Designing a minibinder against a Bacillales RNA 2',3'-cyclic phosphodiesterase

A phenylalanine stands out on one strand of this site, offering an aromatic surface among lysines and arginines. The target is an RNA 2',3'-cyclic phosphodiesterase from Bacillales, and the binder is a helical protein of 73 residues. All structures here are computed models, and the effects on binding are estimates untested by experiment.

Target sequence: MQAHYFIGIRMPEQVRPIAEDFQESKDLRKHYKSIPHPEDLHVTLFFIGALDGEKVAALSDSLHSAAQRHAPFVARLDRFDFFGSAAGPRVVYLGFSPSKPLADLQKDVTDAVARSIGAPRKDNRFTPHVTIAKKRKTDEHPGFHPEQLDPSDIAVSSFELFTIHPSRNPKYETVETFKLGG

Starting binder sequence: DEDDDDSDAAAYRRFRAALRALERAGDEAGLRRLIERVMQFFGDDDYEEFEKELRKAKTISELFRRARRILFN

Co-folded model of the target and the binder:
């Protein structure tokens, strides 16, 4: 069976109570089938999908090189928002104020993946987000709206290659951690 | 042109339009490519669940109906 991978930034523990507060106050468990485990809270930089284990080493080398080109930085978590149709939100998330360092890192990660395994992103749109609920149970709108939050400073000093264990909870295992250099 | 609009709402509209075009053409290979693009956009990791749901379809019409539900609901 072929393993699935993505590249992302695991959220520090300070994000867990923020996510839980919205999951509870907006009753998200009632309205959504998928609520991530607190340990699985993350920002996705690039979703890879299925990948042969032999290609992981080349990817790892390319990601280490990319990580060394970026200094640690702070990203500001500052909103509750969603993606989806006007009829109802599909993906509910915590969002970030605009962050050039985060956007630059994401672009370089995308380029590193393309150089090592030939899988460039087509559209280049990057909206950094921490998913806190997805997969609606019903067509009924849950009755919430986007909100600004008191900002939380999230230190970013590394990113990770994750493999996915669909039958586990939490389901994301860190294969390798890439420390930012700068 | 839709390809020039960079907003999240425009991307969502482009995905819906692409699905409608693929359905009119009965293009299953194109559907798989669209699913990958949408999952990349959302950072979604549910490939195996999506594939399991799509395998339940017995007709092209049912395949696209299930895909629409998975992708946009």
């Amino acid at each position: 069976m072929q393993a699935h991978y993505f590249i992302g930034i695991r959220m520090p523990e300070q994000v867990r109570p923020i996510a839980e507060d919205f999951q509870e106050s907006k009753d998200l468990r009632k309205h959504y089938k998928s609520i991530p485990h607190p340990e699985d809270l993350h920002v996705t930089l690039f979703f890879i999908g299925a990948l042969d284990g032999e290609k992981v080493a080349a990817l790892s080398d390319s990601l280490h090189s990319a990580a060394q080109r970026h200094a640690p930085f702070v990203a500001r978590l500052d909103r509750f928002d969603f993606f989806g149709s006007a009829a109802g939100p599909r993906v509910v998330y915590l969002g970030f104020s605009p962050s050039k360092p985060l956007a630059d890192l994401q672009k370089d990660v995308t380029d590193a993946v393309a150089r090592s395994i030939g899988a460039p992103r087509k559209d280049n749109r990057f909206t950094p987000h921490v998913t806190i609920a997805k997969k609606r149970k019903t067509d009924e709108h849950p009755g919430f709206h986007p909100e600004q939050l008191d900002p939380s400073d999230i230190a970013v000093s590394s990113f990770e290659l994750f493999t996915i264990h669909p039958s586990r909870n939490p389901k994301y295992e860190t294969v390798e951690t890439f420390k930012l250099g700068g | 042109d839709e390809d020039d609009d960079d907003s999240d709402a425009a991307a969502y509209r482009r995905f819906r339009a692409a699905l409608r075009a693929l359905e009119r053409a009965g293009d299953e290979a194109g559907l798989r490519r669209l699913i990958e693009r949408v999952m990349q956009f959302f950072g979604d990791d549910d490939y195996e669940e999506f594939e399991k749901e799509l395998r339940k379809a017995k007709t092209i019409s049912e395949l696209f109906r299930r895909a629409r539900r998975i992708l946009f609901n």

That phenylalanine is the target's Phe83. At the outset, the binder's Asp8, Phe41 and Phe42 gather against it, while the binder's acidic loop, Asp44 to Asp46, meets the target's Arg90, Lys134, Lys135 and Lys171. Every replacement is made in the binder, and each design is compared with the reference, meaning the best design up to that point.

1. Under Y12R, the interface is predicted to become weaker. The binder's Tyr12, in the first helix, rests on the target's Gly84, and the arginine variant has no reliable placement. A flat ring probably suits this exposed backbone better than a flexible, charged chain. The starting design remains the reference.

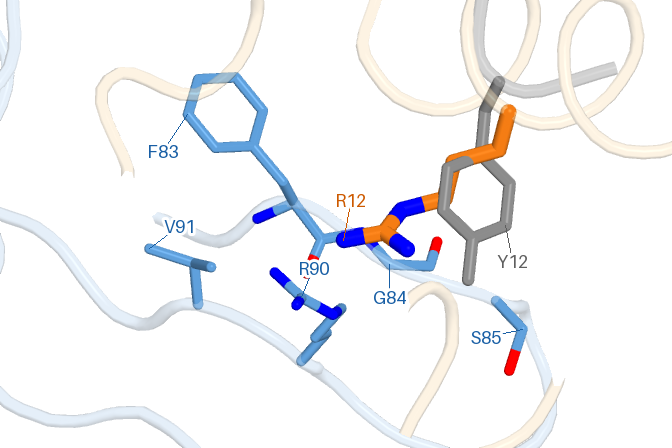
Y12R, laid onto the earlier pose near the target's Phe83, Gly84 and Ser85, with the old side chain gray, the new one orange and target residues blue. Only one of the repeated predictions is pictured each time, with dashes for its possible hydrogen bonds; the text goes by what most predictions agree on, which may be fewer bonds.

2. After F42Y, the computed affinity is about the same. At this position in the second helix, either ring packs against the target's Phe83, Arg90 and Val91, and the backbone hydrogen-bonds to His129. The added hydroxyl finds no partner on the target, and the reference keeps phenylalanine.

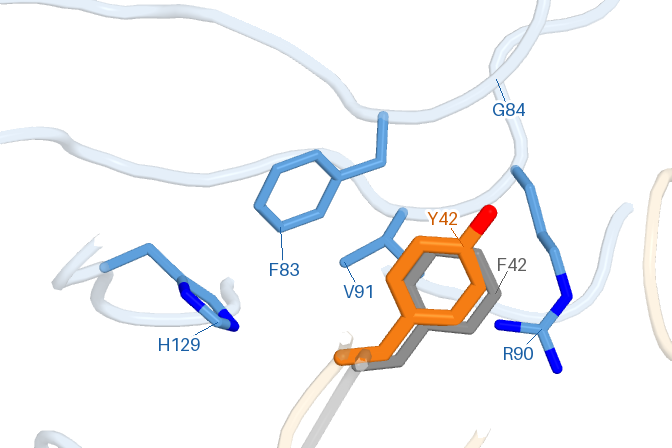
F42Y with the target's Phe83, Arg90, Val91 and His129.

3. Should E62D be adopted, the target is expected to be held about equally tightly. Neither acid makes a lasting target contact from this position in the fourth helix, so shortening the side chain plausibly matters little. Glu62 stays.

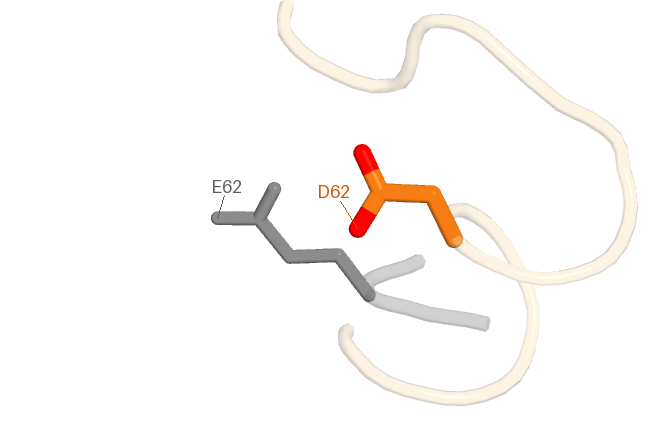
E62D, with no target residue near enough to draw.

4. If D8N is applied, predicted binding stays roughly flat. Asp8, in the first helix, forms a salt bridge with the target's Arg125 and a hydrogen bond with Thr127. Asparagine still lies against Phe83 but bonds instead to the target's Tyr93 and Phe82 backbone. The exchange appears even, and it is not kept.

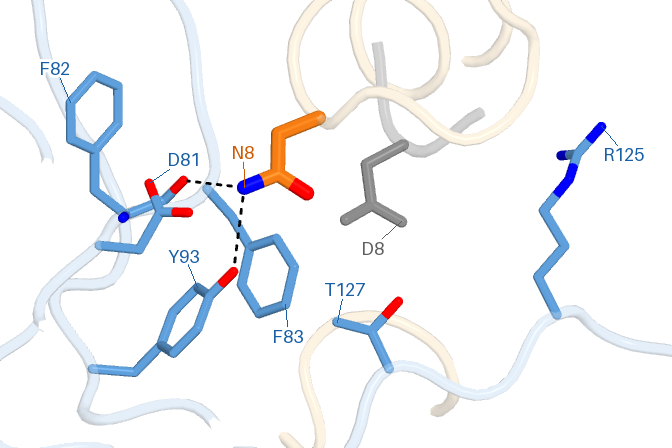
D8N with the target's Phe82, Phe83, Tyr93, Arg125 and Thr127.

5. For the Y12T, D45F and F72D variant, modeled affinity falls. No dependable pose emerges. The binder gives up its ring over the target's Gly84, along with Asp45's salt bridges to Lys134 and Lys171 and its hydrogen bond to Tyr172. A charge also replaces Phe72, which only grazes the target's Arg90. Any of these could contribute, and all are discarded.

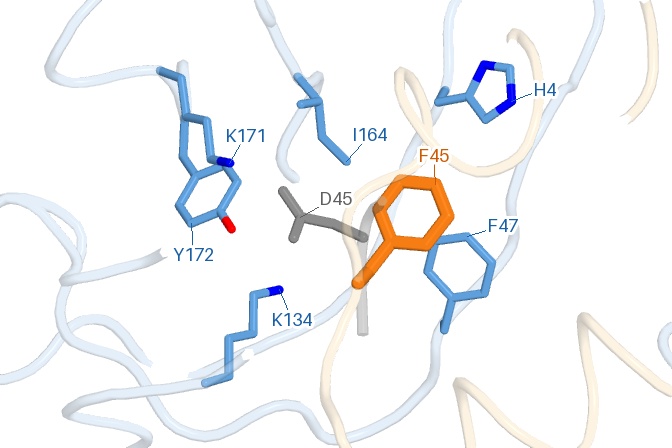
D45F with the target's Phe47, Lys134, Ile164, Lys171 and Tyr172.

6. If the binder takes on Q40N, E48M and N73F, the models suggest enhanced engagement. Asn40, in the second helix, retains glutamine's hydrogen bond to the target's Phe47 backbone but loses its packing. Met48, in the third helix, lies against the target's Met1, His4 and Pro166, where glutamate scarcely reached. At the binder's C-terminus, Phe73 spreads over the target's Arg136, Thr138 and Asp139, where asparagine offered a hydrogen bond to Arg136. Added nonpolar contact may explain the gain, though this design cannot apportion it. It becomes the reference.

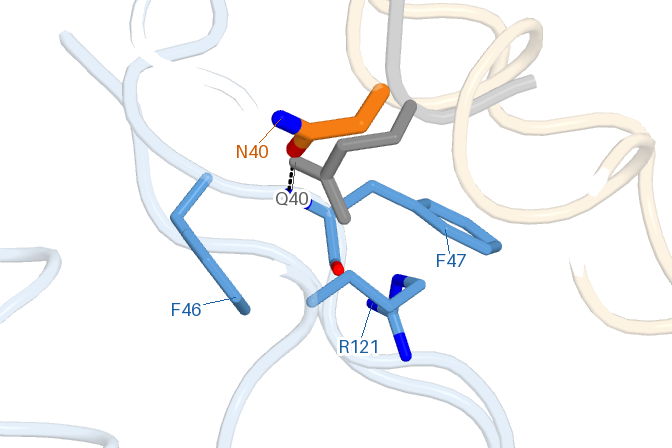
Q40N with the target's Phe46, Phe47 and Arg121.

7. Under D46K, Y47N and I70Y, the predicted interface becomes much weaker. The binder cannot be placed with confidence. Its Asp46 had paired with the target's Lys134, Lys135 and Lys171, so a lysine there invites repulsion. The binder also loses Tyr47's ring against the target's His4 and Phe47, and gains bulk at position 70, whose backbone bonds to Arg90. Charge reversal is a plausible but unisolated cause, and the reference stands.

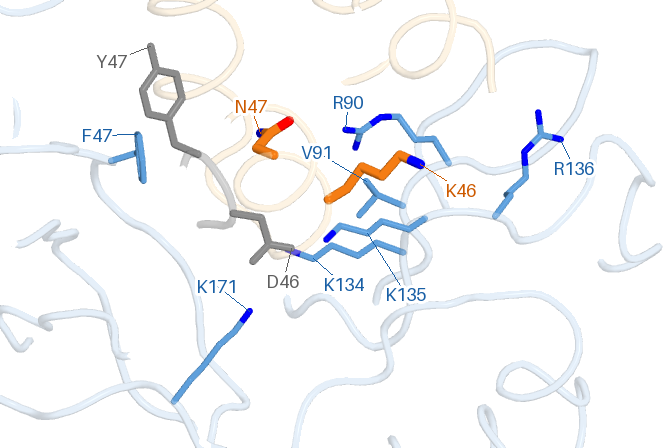
D46K and Y47N, laid onto the earlier pose near the target's Phe47, Lys134, Lys135 and Lys171.

8. After E36R, E49Y and F72Y, the estimated affinity is far lower. Again the pose is uncertain. The binder's Glu36, in the second helix, had paired with the target's Arg121, and Glu49, in the third, with Lys135. Removing both acids probably suits this basic surface poorly, but the hydroxyl added at position 72 may matter too. None is retained.

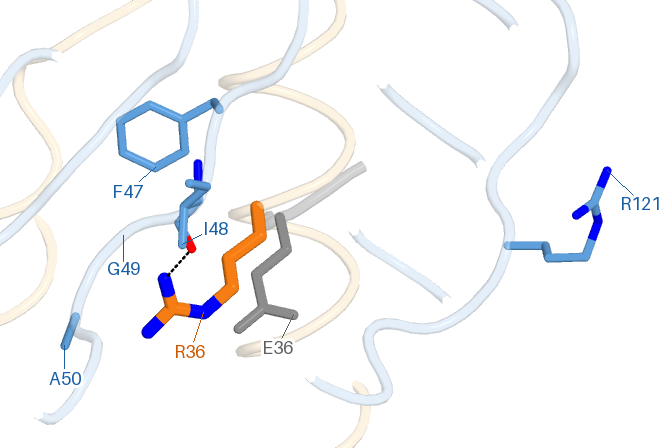
E36R with the target's Phe47, Gly49 and Arg121.

9. Should F42Y be adopted in the present reference, the target is predicted to be held much more tightly. Tyrosine keeps the same packing on the target's Phe83, Arg90 and Val91 and the same backbone bond to His129, so the contacts do not explain the gain. The replacement was neutral in design 2, which suggests that its value depends on the surrounding sequence. Tyr42 is carried forward.

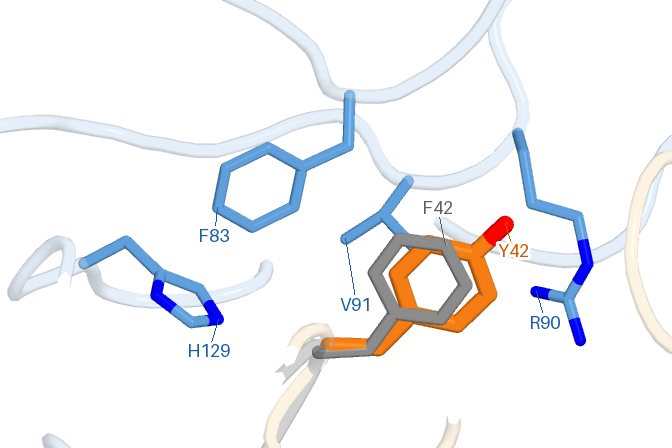
F42Y beside the target's Phe83, Arg90, Val91 and His129.

10. If D8N is now applied, computed binding goes up. As before, the binder trades the target's Arg125 and Thr127 for Tyr93 and the Phe82 backbone, as suits an amide that both donates and accepts hydrogen bonds. This time the binder's Tyr12 also reaches the target's Ser85, its Arg37 backbone bonds to Asn124, and its Phe73 reaches Lys137. These additions may be what tips a previously even exchange. Asn8 enters the reference.

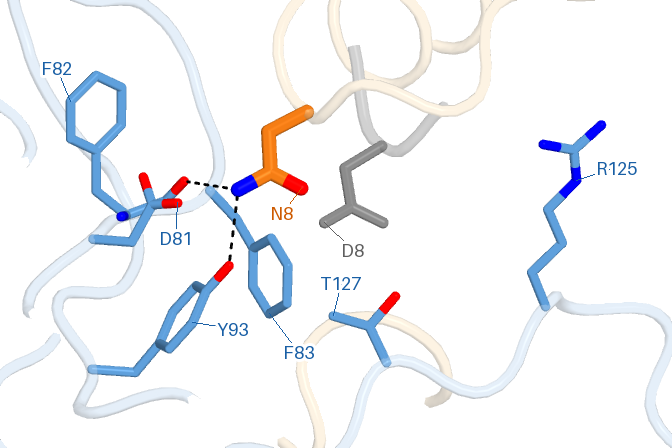
D8N beside the target's Phe82, Phe83, Tyr93, Arg125 and Thr127.

11. For the R37S variant, predicted affinity stays about level. This position in the second helix holds the target's Asn124 through its backbone, which serine can do equally well. Serine adds a side-chain hydrogen bond to the same residue without evident benefit, and Arg37 stays.

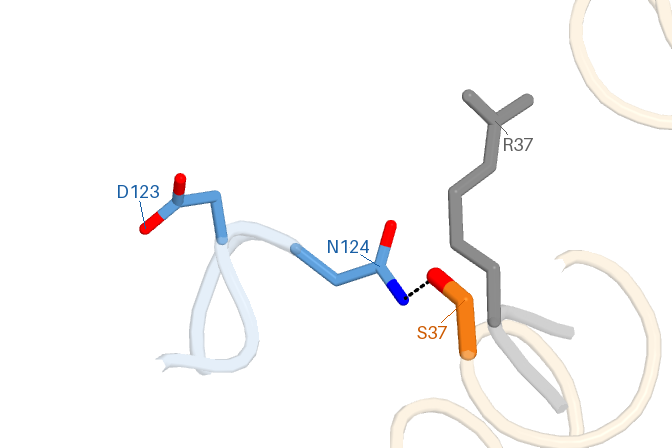
R37S with the target's Asp123 and Asn124.

12. If the binder takes on D44A, its modeled engagement is impaired. Asp44 bridges the target's Arg90 and Lys134, whereas alanine merely brushes the target's Phe47. Nearby, the binder's Asp45 loses packing and Asp46 loses its salt bridge to Lys171. The carboxylate seems both to pair charges and to help seat the loop, and it is retained.

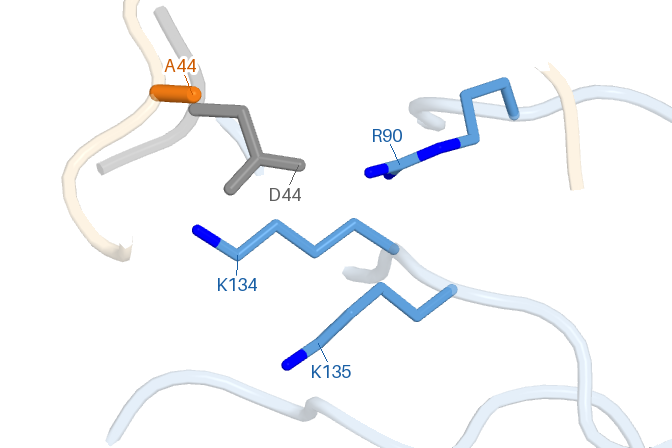
D44A with the target's Arg90, Lys134 and Lys135.

13. Under D3Q, the computed interface becomes neither clearly stronger nor weaker. Neither side chain engages the target consistently from the binder's N-terminal tail. An acid without a partner appears dispensable, but the replacement brings no gain and is set aside.

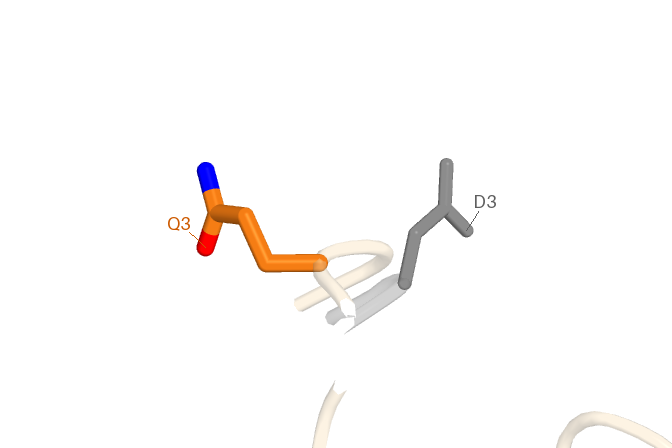
D3Q, with no target residue within drawing range.

14. After Y12H, the expected affinity is essentially the same. Histidine covers the target's Gly84 and Ser85 as tyrosine does. Together with the arginine result, this suggests that a flat ring matters more here than its exact identity. The reference keeps Tyr12.

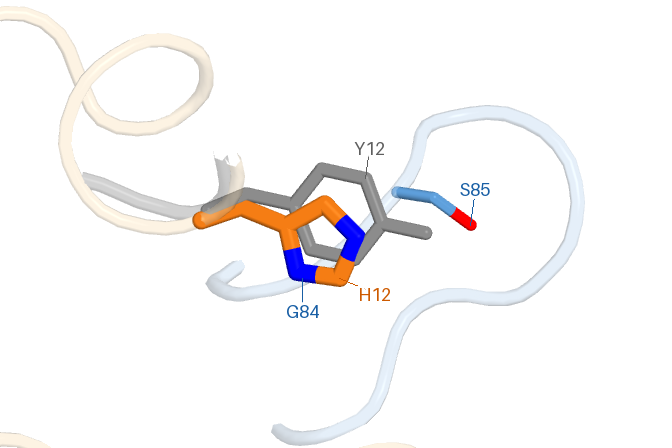
Y12H with the target's Gly84 and Ser85.

15. Should N8M, R37E and F73L be adopted, the models predict that the target is held far more weakly. Met8 packs on the target's Phe83, Tyr93 and Thr127 but cannot reproduce asparagine's hydrogen bonds. Glu37 comes near the like charge of the target's Asp123, and Leu73 has no stable contact. The binder shifts, its Phe41 leaving Phe83 and its Tyr42 leaving Arg90 and Val91. The causes are entangled, and the reference is unchanged.

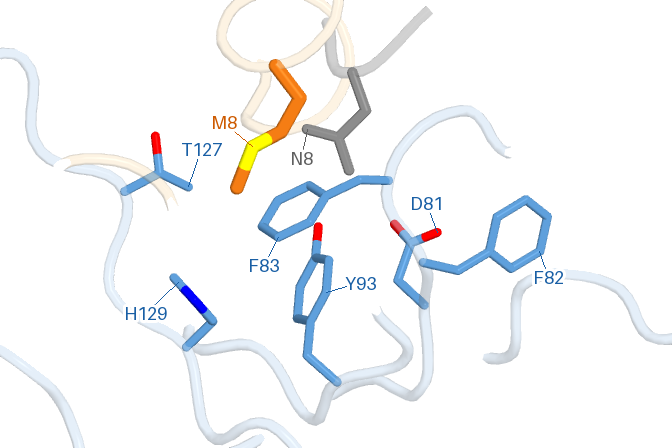
N8M with the target's Phe82, Phe83, Tyr93 and Thr127.

16. If Y42M, D45E and Y47D are applied, predicted binding goes down sharply. Met42 keeps the target's Phe83 and Val91 but loses Arg90. The longer Glu45 hydrogen-bonds to the target's His42 and Thr44, giving up aspartate's bonds to Lys134, Lys171 and Tyr172. Asp47 meets the target's His4 and Phe47, where tyrosine no longer had a lasting contact. The new contacts apparently fail to repay the losses, though no single replacement can be blamed. All are dropped.

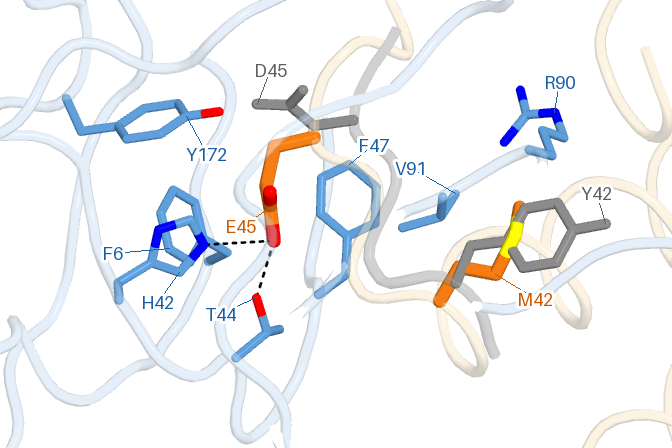
D45E and Y42M with the target's His42, Thr44, Arg90, Val91 and Tyr172.

17. For the F72Y variant, estimated affinity falls steeply. Phe72, at the end of the fourth helix, only skims the target's Gly88, Arg90 and Arg136, and tyrosine makes no persistent contact. The neighboring Phe73 loses its packing on the target's Lys137 and Thr138, so the hydroxyl may disturb how the binder's end is seated. This replacement could also have contributed in design 8. Phe72 stays.

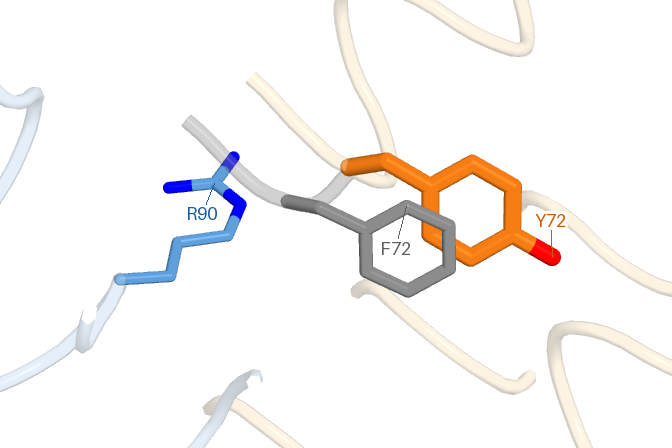
F72Y with the target's Arg90.

18. If the binder takes on F73L, its predicted engagement is greatly impaired. Leucine preserves the main-chain hydrogen bond with the target's Arg136 but loses the ring's packing along Arg136 to Asp139. Hydrophobicity alone seems insufficient, and this loop probably needs a broad, flat side chain. The result supports a role for position 73 in designs 6 and 15, and Phe73 is kept.

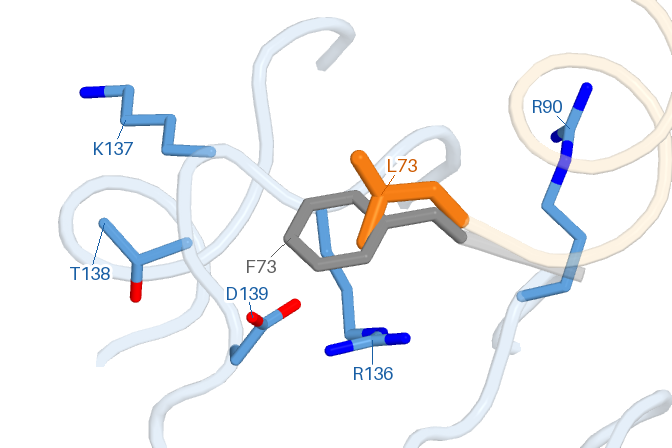
F73L with the target's Arg136, Lys137, Thr138 and Asp139.

The best design overall is design 10, which carries D8N, Q40N, F42Y, E48M and N73F. Its interface is modeled with confidence, and it is predicted to bind far better than the starting binder.

Final binder sequence: DEDDDDSNAAAYRRFRAALRALERAGDEAGLRRLIERVMNFYGDDDYMEFEKELRKAKTISELFRRARRILFF

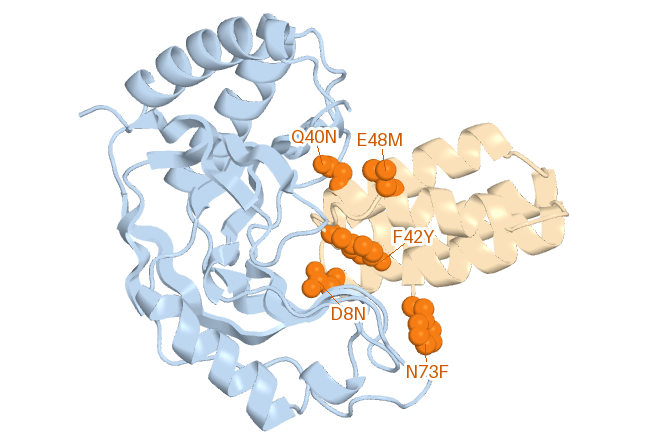
The final complex, with the target pale blue, the binder pale orange and side chains that differ from the start as orange spheres.

Around the target's Phe83, the predictions favor aromatic rings at binder positions 41 and 42 and an amide at 8 that bonds to Tyr93 and the Phe82 backbone. Position 41 was never varied, and Tyr42 and Asn8 helped only after other replacements were in place. Position 12 appears to need a ring, tyrosine or histidine, over the target's Gly84 and Ser85.

Against the target's Arg90, Lys134, Lys135 and Lys171, the models favor aspartates at binder positions 44 to 46 and glutamate at 49, although only Asp44 was tested alone. At the C-terminus they favor phenylalanine at 73, covering the target's loop from Arg136 to Asp139, and phenylalanine beside it at 72. Binder positions 3, 37 and 62 tolerate the single replacements tried. The predictions argue against removing or reversing the paired acids, putting arginine at 12, adding a hydroxyl at 72, or exchanging the terminal ring for leucine.